Side-chain swaps in a nanobody against an archaeal YhbY protein

The nanobody covers a helix and the neighboring loops of an archaeal YhbY family RNA-binding protein, a surface where acidic side chains lie beside valine, leucine and phenylalanine. All structures and binding effects described here come from computational prediction, with no laboratory measurement behind them.

Target sequence: MGEIPNHIRREAASKEVKPTVRVGRSGLTESLVEEVEGQLRQRELVKIKVNRGVFDRENLAVLWDALVDRTGAVLVLSRGNVGVLWRR

Starting nanobody: EVQLVESGGGLVQPGRSLTLSCAASGFDFSNAIMGWYRQAPGKQRELVAAILGGAIRYADSVKGRFTISRDNAKNSIYLQMNSLRPEDTALYYCAAIPLIGFKRYWGQGTQVTVSS

Backbone model:
């Protein structure tokens, strides 16, 4: 697995990439992980929005790390409650 | 009912070590962010370490000295605190955020005092 390609970094930062997955009050469930994996098979990038309120900055970072671990994806960008995953 | 019970606090000399434990019940332990926070007198409560699955984060002030670990079979997390300094003196809290519901829960706290 190489470094993140520049076009992936640029696309991840584009405002044209809209969130298609939301982590809400149900949390990081197995079905949510399966949904993310399914979208990653169909798209190069999946943008995920996490419900705010219970997470501080460090706990949110742990959530992104766990999601990366469970999906096998790469976290290209995280900003506020939003993260963008990529799988080659 | 969610319960978090801390133990292992005490009075120790600078440079020594302590291990804190937190036993959890009442939620899906393996699907929760677990962590340690601390609050010194007159200061805000601050994150020390957090863990979810294999993902771990530390506050900068404790990196290299503190290690968080997790035992899902015992529904417990631990904080190994090495090379303790007087500025580590605080009430240490176990915290949980179950990923279902996203509600944060706190333990009662265990006091750690590092003093000559």
């Amino acid at each position: 697995m190489g470094e993140i390609p520049n076009h992936i970094r640029r696309e991840a930062a584009s405002k044209e990439v809209k969130p298609t997955v939301r982590v809400g009050r149900s949390g990081l469930t197995e079905s949510l992980v399966e949904e993310v994996e399914g979208q990653l098979r169909q798209r190069e990038l999946v943008k995920i929005k996490v419900n705010r309120g219970v997470f501080d900055r460090e706990n949110l970072a742990v959530l992104w790390d766990a999601l990366v671990d469970r999906t096998g994806a790469v976290l290209v960008l995280s900003r506020g409650n939003v993260g963008v995953l990529w799988r080659r | 009912e969610v319960q978090l019970v801390e133990s292992g606090g005490g009075l120790v000399q600078p440079g020594r070590s302590l291990t804190l434990s937190c036993a959890a019940s009442g939620f899906d332990f393996s699907n929760a962010i677990m962590g340690w926070y601390r609050q010194a007198p007159g200061k805000q409560r601050e994150l020390v370490a957090a863990i979810l699955g294999g993902a771990i984060r530390y506050a900068d002030s404790v990196k290299g000295r503190f290690t968080i670990s997790r035992d899902n079979a015992k529904n417990s997390i631990y904080l190994q605190m090495n090379s303790l300094r007087p500025e580590d003196t605080a009430l240490y809290y176990c915290a949980a955020i179950p990923l279902i519901g996203f509600k944060r829960y706190w333990g009662q706290g265990t006091q750690v005092t590092v003093s000559s």

Residues are numbered sequentially along each chain, without an antibody numbering scheme. In the starting model, the binder's CDR2 loop lies along the target helix at A61, V62, D65 and A66, its framework meets target D56, E58 and N59, and its CDR3 loop reaches the target loops around G27 and F55. Each candidate is built from and compared with the reference, the best design so far.

1. What does I100W do in CDR3, where the binder's isoleucine only grazes target R25, S26 and G27? Predicted affinity falls. The candidate cannot be placed reliably on the target, so its contacts are unknown, but tryptophan may be too bulky to sit beside this loop.

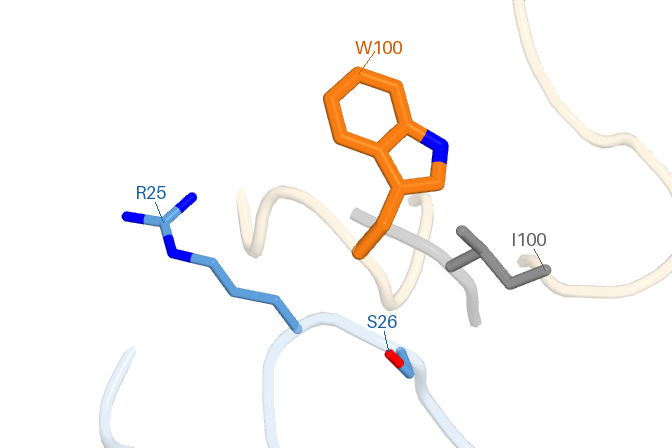
I100W is shown near target R25 and S26, with the old side chain in gray, the new one in orange and target residues in blue. Dashes in these pictures mark polar contacts in a single prediction; the description keeps to bonds found in a majority of the models.

2. How does L99V/I100T fare, given that binder L99 rests against target L28 and forms a backbone hydrogen bond with G27, while I100 skims the same loop? It is predicted to bind far more weakly. No dependable binding arrangement emerges. Adjacent beta-branched residues might distort the CDR3 backbone, although the effects of the swaps cannot be separated.

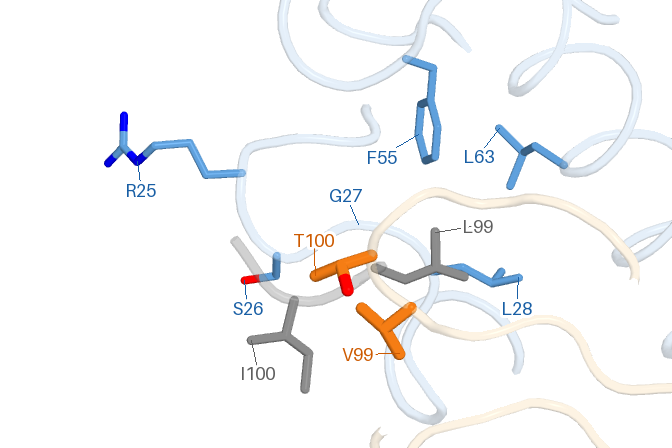
L99V/I100T is shown with target R25 through L28, F55 and L63.

3. What follows from I51F, at a CDR2 position that makes only glancing contact with target V62? The calculation strongly disfavors it and yields no trustworthy complex. This position usually points into a nanobody's core, so a large ring could disturb the support beneath CDR2.

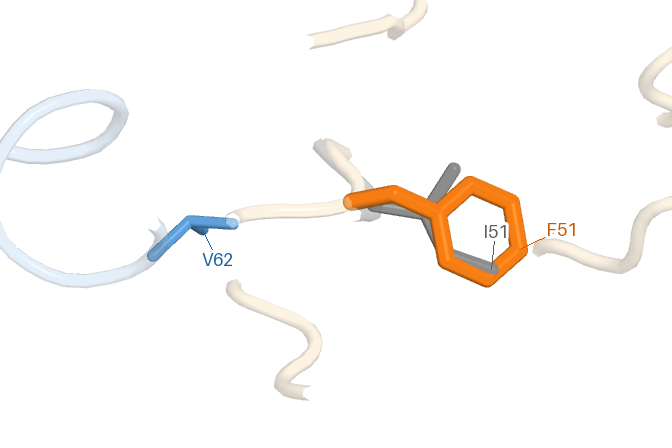
I51F is laid onto the earlier design's pose beside target V62.

4. What happens when K103E reverses the charge of a CDR3 residue that just brushes target V54? Predicted affinity rises, and this candidate becomes the reference. The glutamate is equally peripheral, but binder A50, I97 and F102 gain contact with target N59, F55 and L63, respectively. Binder I33 leaves target N59, F102 leaves G24, and L99 loses its backbone bond to G27. The benefit may be indirect, arising from how CDR3 settles.

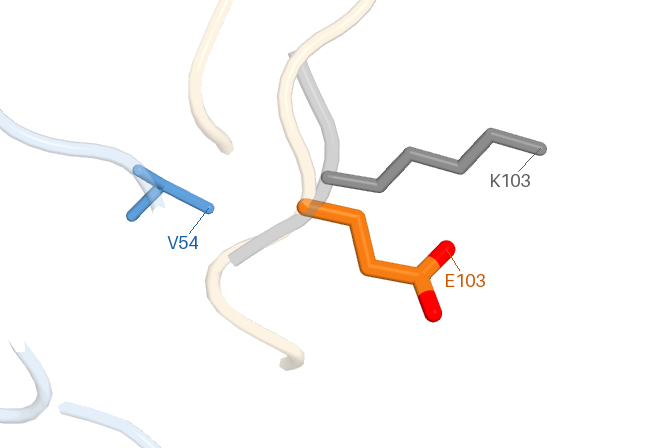
K103E is shown next to target V54.

5. How does R57Y/I100T compare, when binder R57 lies against target A61 and V62 and forms a salt bridge with D65, and I100 grazes R25, S26 and T29? It is expected to be a weaker binder. The tyrosine meets target E58 instead, the threonine skims R25 and S26, and binder A50 parts from target N59. Losing the salt bridge is a plausible cause, though neither swap is tested alone.

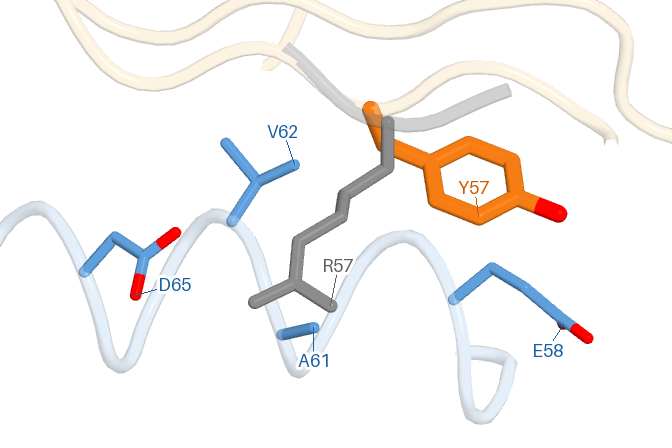
R57Y is shown with target E58, A61, V62 and D65.

6. What is the effect of I97V, which shortens a CDR3 side chain nestled against target V54 and F55? The swap is computed to be unfavorable. Valine makes only faint contact with target V54 and N59, while binder F102 trades target L63 for V54 and binder L52 picks up L63. Isoleucine's extra carbon probably helps it reach the hydrophobic patch.

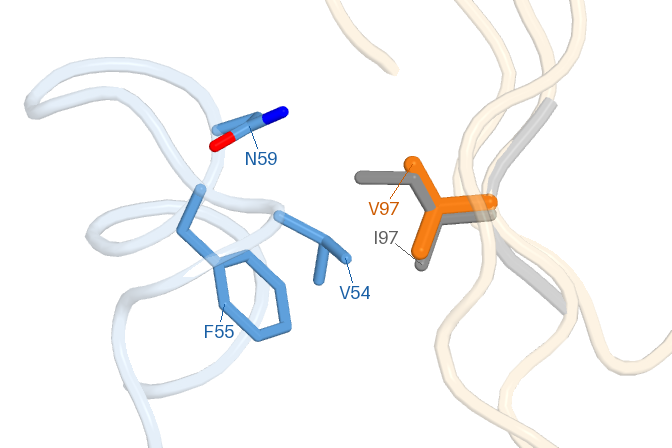
I97V is shown with target V54, F55 and N59.

7. What comes of R57V/L99N, replacing both the binder arginine paired with target D65 and the leucine that now holds target L28 through packing and a backbone hydrogen bond? Predicted affinity falls sharply. The model finds no convincing placement. Removing a charge pair and a hydrophobic contact together may loosen both CDR2 and CDR3.

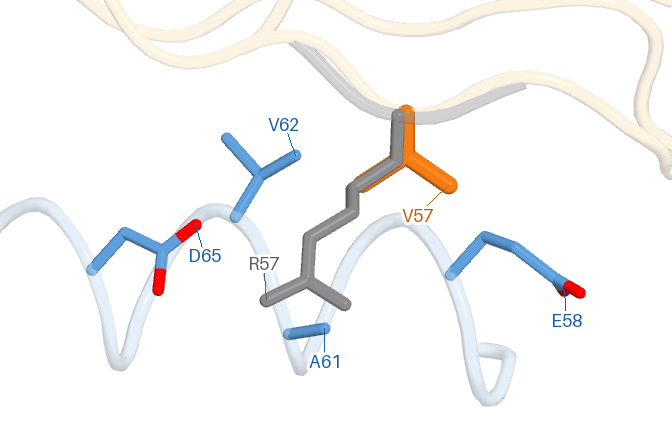
R57V is laid onto the earlier design's pose near target E58, A61, V62 and D65.

8. Where does N31D/F102R lead, given that binder N31 hydrogen-bonds to target R70 and F102 sits among V23, G27, F55 and L63? The candidate is predicted to bind more weakly. The nanobody shifts, with the aspartate meeting target G27 and bonding to the L28 backbone, and the arginine only skimming G53 and V54. Binder L99 and G101 lose their backbone bonds to the target. Arginine likely suits the hydrophobic hollow poorly, but N31D may contribute.

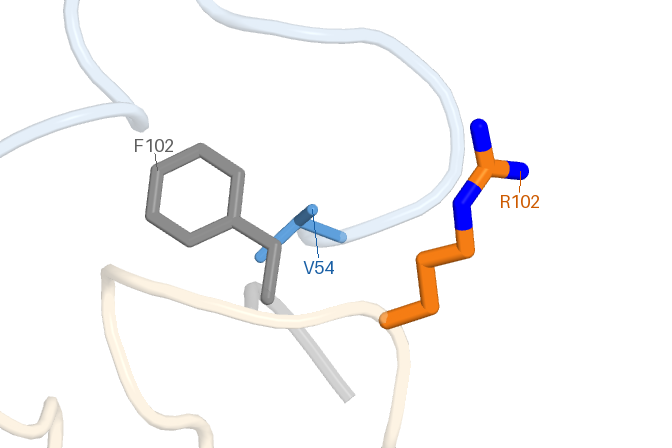
F102R is shown near target V54, with the old binder laid onto the new pose.

9. What does R104I change, where the binder's arginine leans on target V54 and hydrogen-bonds to its backbone? It is disfavored by the calculation. Isoleucine scarcely reaches V54, and target N59 gains contact with binder I97 while losing A50. The position seems to need a long side chain that can donate a hydrogen bond.

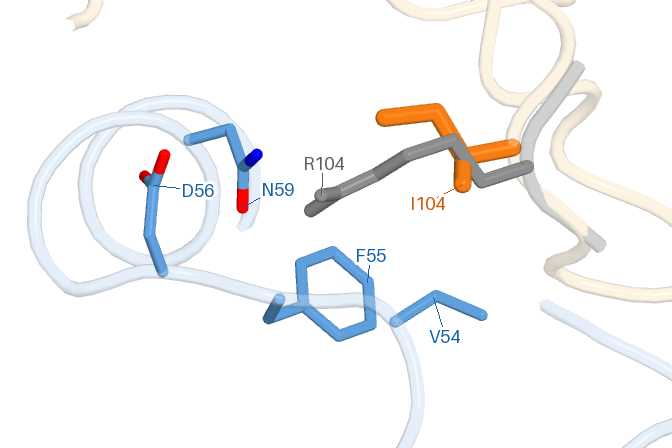
R104I is shown with target V54, F55, D56 and N59.

10. How does I51F behave with K103E in place, the binder's isoleucine still just brushing target V62? It is expected to be a much weaker binder. The complex is again uncertain, consistent with a problem in the nanobody's own packing that a change in CDR3 does not relieve.

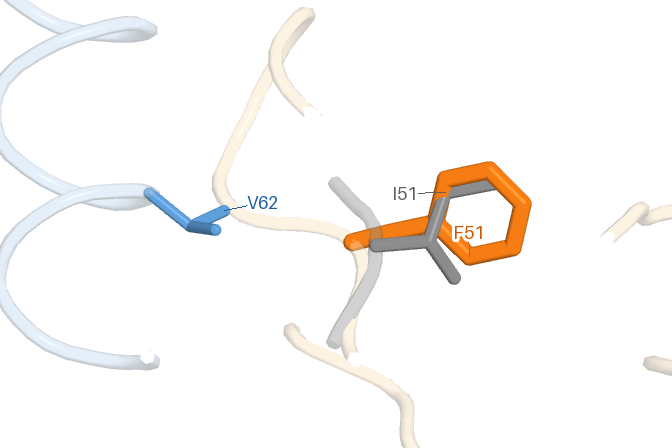
I51F is overlaid on the earlier design's pose, with target V62 drawn.

11. What about S30I, at a CDR1 position with no lasting contact with the target? The calculation favors it, and it joins K103E in the reference. The isoleucine makes no steady contact either, but target D56 gains packing from binder Y37 and a salt bridge with binder R104. These may underlie the gain, though the contacts do not explain how the swap brings them about.

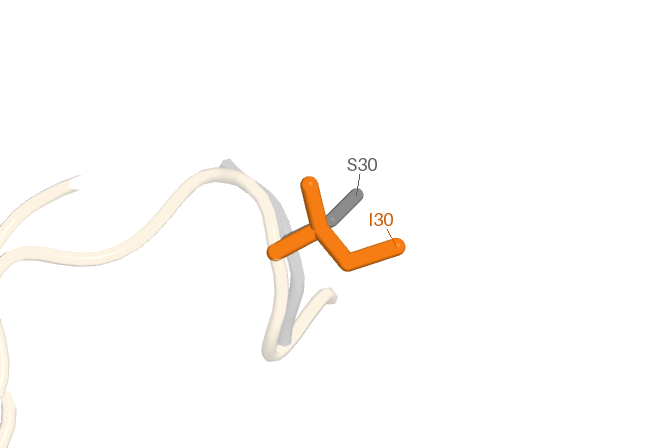
S30I is shown with no target residue close enough to draw.

12. How does A55S/R104K fare, when binder A55 rests against target V62 and D65, and R104 engages V54 and D56? It is predicted to bind more tightly, and both swaps enter the reference. Serine gives up V62 but adds a hydrogen bond to D65, while lysine keeps the V54 packing, the bond to its backbone and the D56 salt bridge. A hydroxyl facing a carboxylate is a plausible benefit, but the result belongs to the pair.

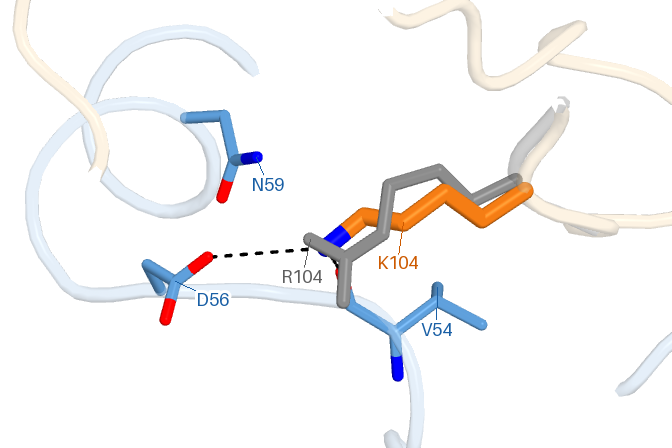
R104K is shown with target V54, D56 and N59.

13. What results from N31Y/K104S, with binder N31 now only grazing target R70 and K104 bonded to V54 and D56? The pair is computed to be highly unfavorable. No reliable structure of the complex is obtained. Serine is uncharged and probably too short to replace lysine's interactions, and the bulky tyrosine could carry its own cost.

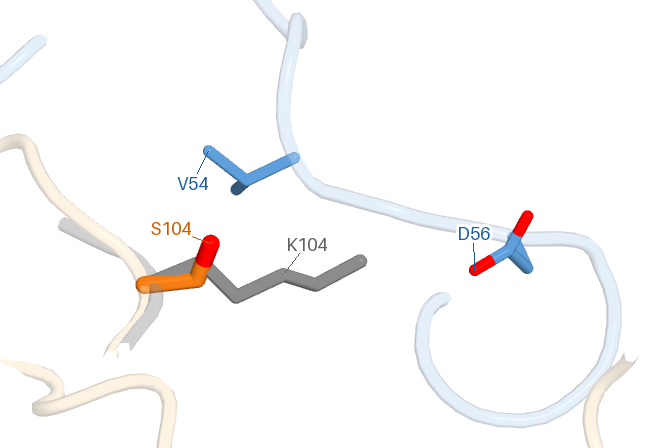
K104S is laid onto the earlier design's pose near target V54 and D56.

14. What does S55V/F102R do, exchanging the binder serine bonded to target D65 and the ring seated among target V23, G27, F55 and L63? Predicted affinity falls steeply. The binder's placement is left unresolved. Valine lacks the hydroxyl and arginine brings charge to a nonpolar site, so either or both could be responsible.

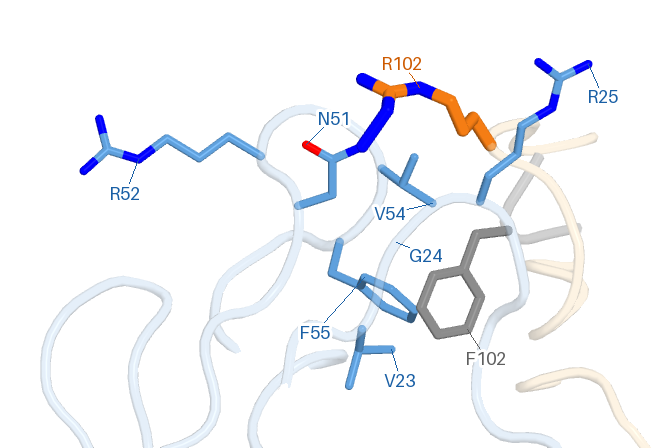
F102R is shown with target residues including V23, G24, R25, V54 and F55.

15. How does R57N/P98G compare, given that binder R57 spans target E58, A61, V62 and D65, while P98 has no persistent target contact? It is expected to be a weaker binder. Asparagine bonds to the E58 backbone, but the D65 salt bridge is gone, and binder Y37 and I33 lose target D56 and L63, respectively. The missing charge may matter, as may a more flexible CDR3 with glycine in it.

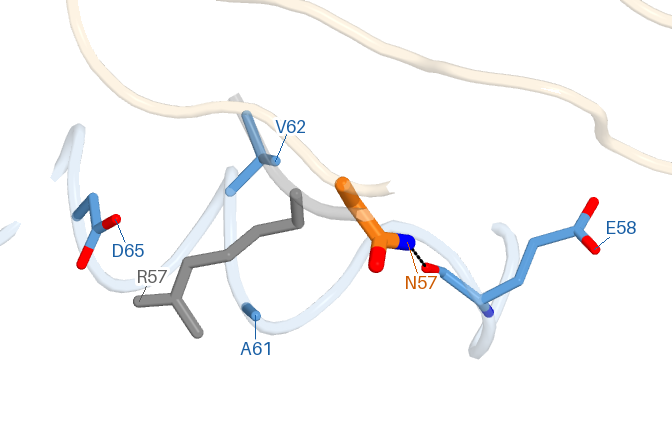
R57N is shown with target E58, A61, V62 and D65.

16. What happens with K104E, where the binder's lysine bonds to the target V54 backbone and pairs with D56? The candidate is predicted to bind far more weakly. Glutamate keeps neither interaction and puts a negative charge near D56, which also loses its hydrogen bond with binder Y37 and its contact with L47. Repulsion is the likely reason. The same swap was favored at neighboring position 103, where lysine had no such partner.

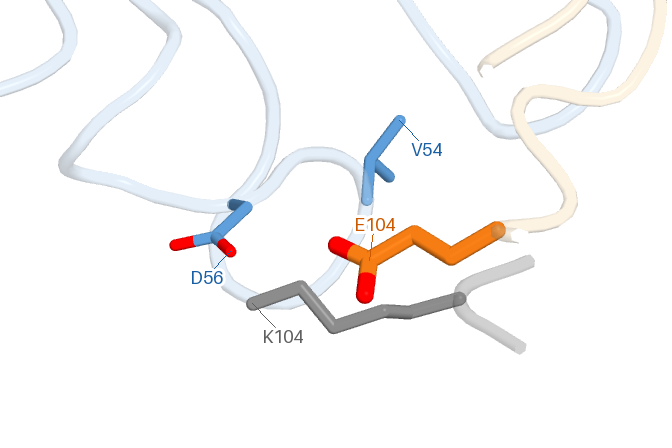
K104E is shown with target V54 and D56.

17. What is the effect of L99M, at the CDR3 leucine that lies against target L28 and bonds to its backbone? It is strongly disfavored by the calculation. Methionine retains both interactions and also reaches target L63, while binder I100 loses contact with target T29. These modest changes do not readily explain so large a drop.

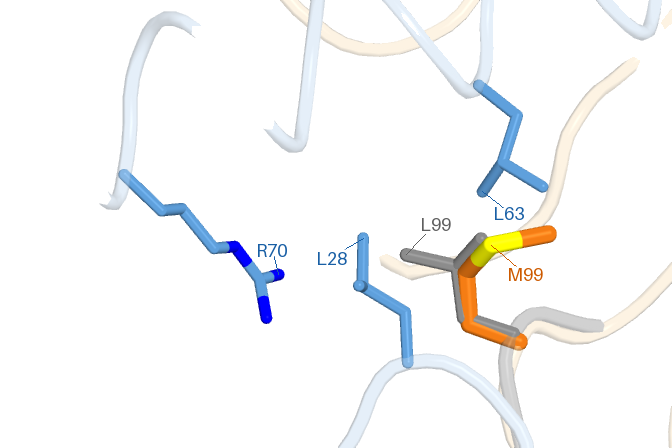
L99M is shown with target L28, L63 and R70.

18. Where does I51Y/R57M lead, with binder I51 skimming target V62 and R57 stretched along the helix to pair with D65? Predicted affinity falls by a wide margin. The model cannot settle on a complex. A ring at position 51 may crowd the nanobody core, as suspected for I51F, and methionine cannot form the salt bridge.

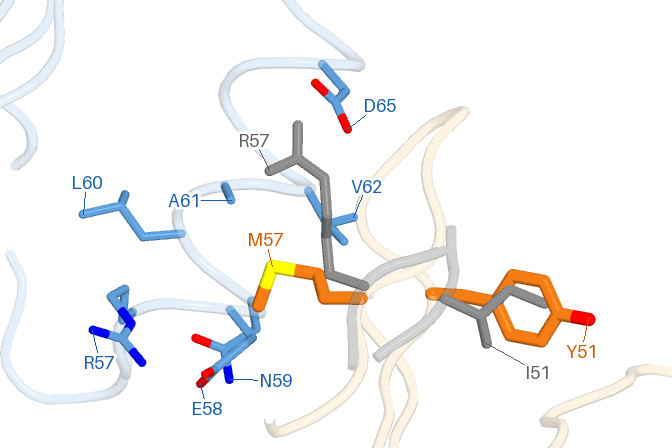
I51Y/R57M is laid onto the earlier design's pose near target residues including E58, A61, V62 and D65.

19. What follows from I97Y, which puts a ring where the binder's isoleucine meets target V54 and F55? It is expected to be a much weaker binder. Tyrosine contacts F55 and D56 and bonds to the D56 backbone, but binder Y37 and L47 lose their packing against D56, and I33 loses target L63. The larger side chain appears to gain its contacts at its neighbors' expense.

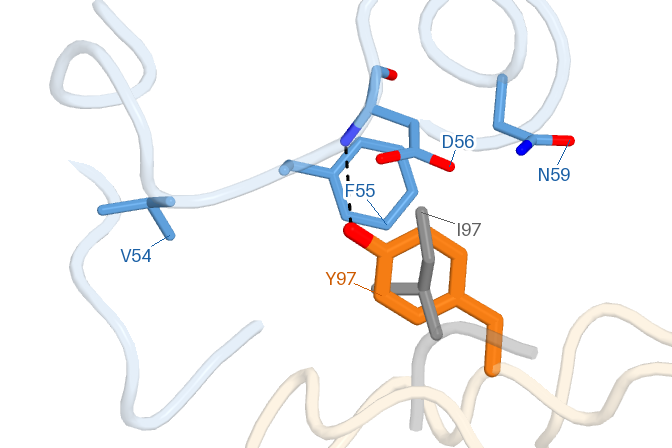
I97Y is shown with target V54, F55, D56 and N59.

The best design overall is candidate 12, which carries S30I/A55S/K103E/R104K and is predicted to bind far more tightly than the start.

Final sequence: EVQLVESGGGLVQPGRSLTLSCAASGFDFINAIMGWYRQAPGKQRELVAAILGGSIRYADSVKGRFTISRDNAKNSIYLQMNSLRPEDTALYYCAAIPLIGFEKYWGQGTQVTVSS

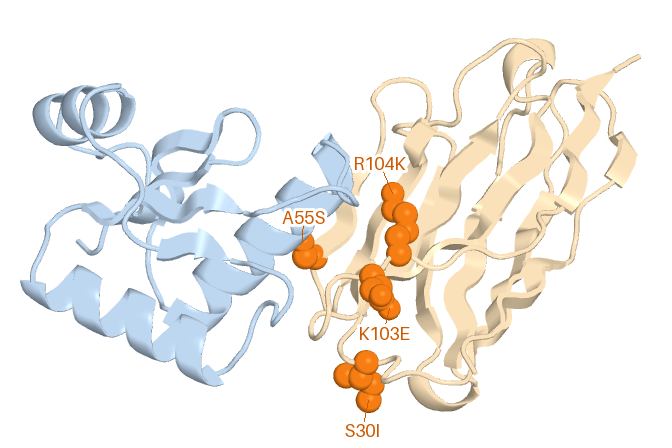
The final complex is shown with the target in pale blue, the binder in pale orange and the side chains of S30I/A55S/K103E/R104K as orange spheres.

Against this target, the predictions favor positive charges and hydrogen-bond donors facing the aspartates. Binder R57 and S55 engage target D65, while lysine or arginine at binder position 104 reaches target D56 and the V54 backbone. Framework Y37 bonds to target D56 and N59, with binder L47 packed alongside.

The nonpolar surface appears to call for closely fitted side chains: binder I97 against target V54 and F55, F102 among V23, F55 and L63, and L99 against L28. Backbone bonds from binder L99 and G101 hold the target loop, and binder I33 and L52 cover target V62. Away from the main contacts, binder I30 and E103 are favored, apparently for indirect reasons.

The calculations disfavor an acidic or hydrophobic residue at binder position 104, a ring at 51, valine or tyrosine at 97, methionine at 99 and tryptophan at 100. Every candidate that replaces binder R57 or F102 also has lower predicted affinity, although those swaps always come paired with another.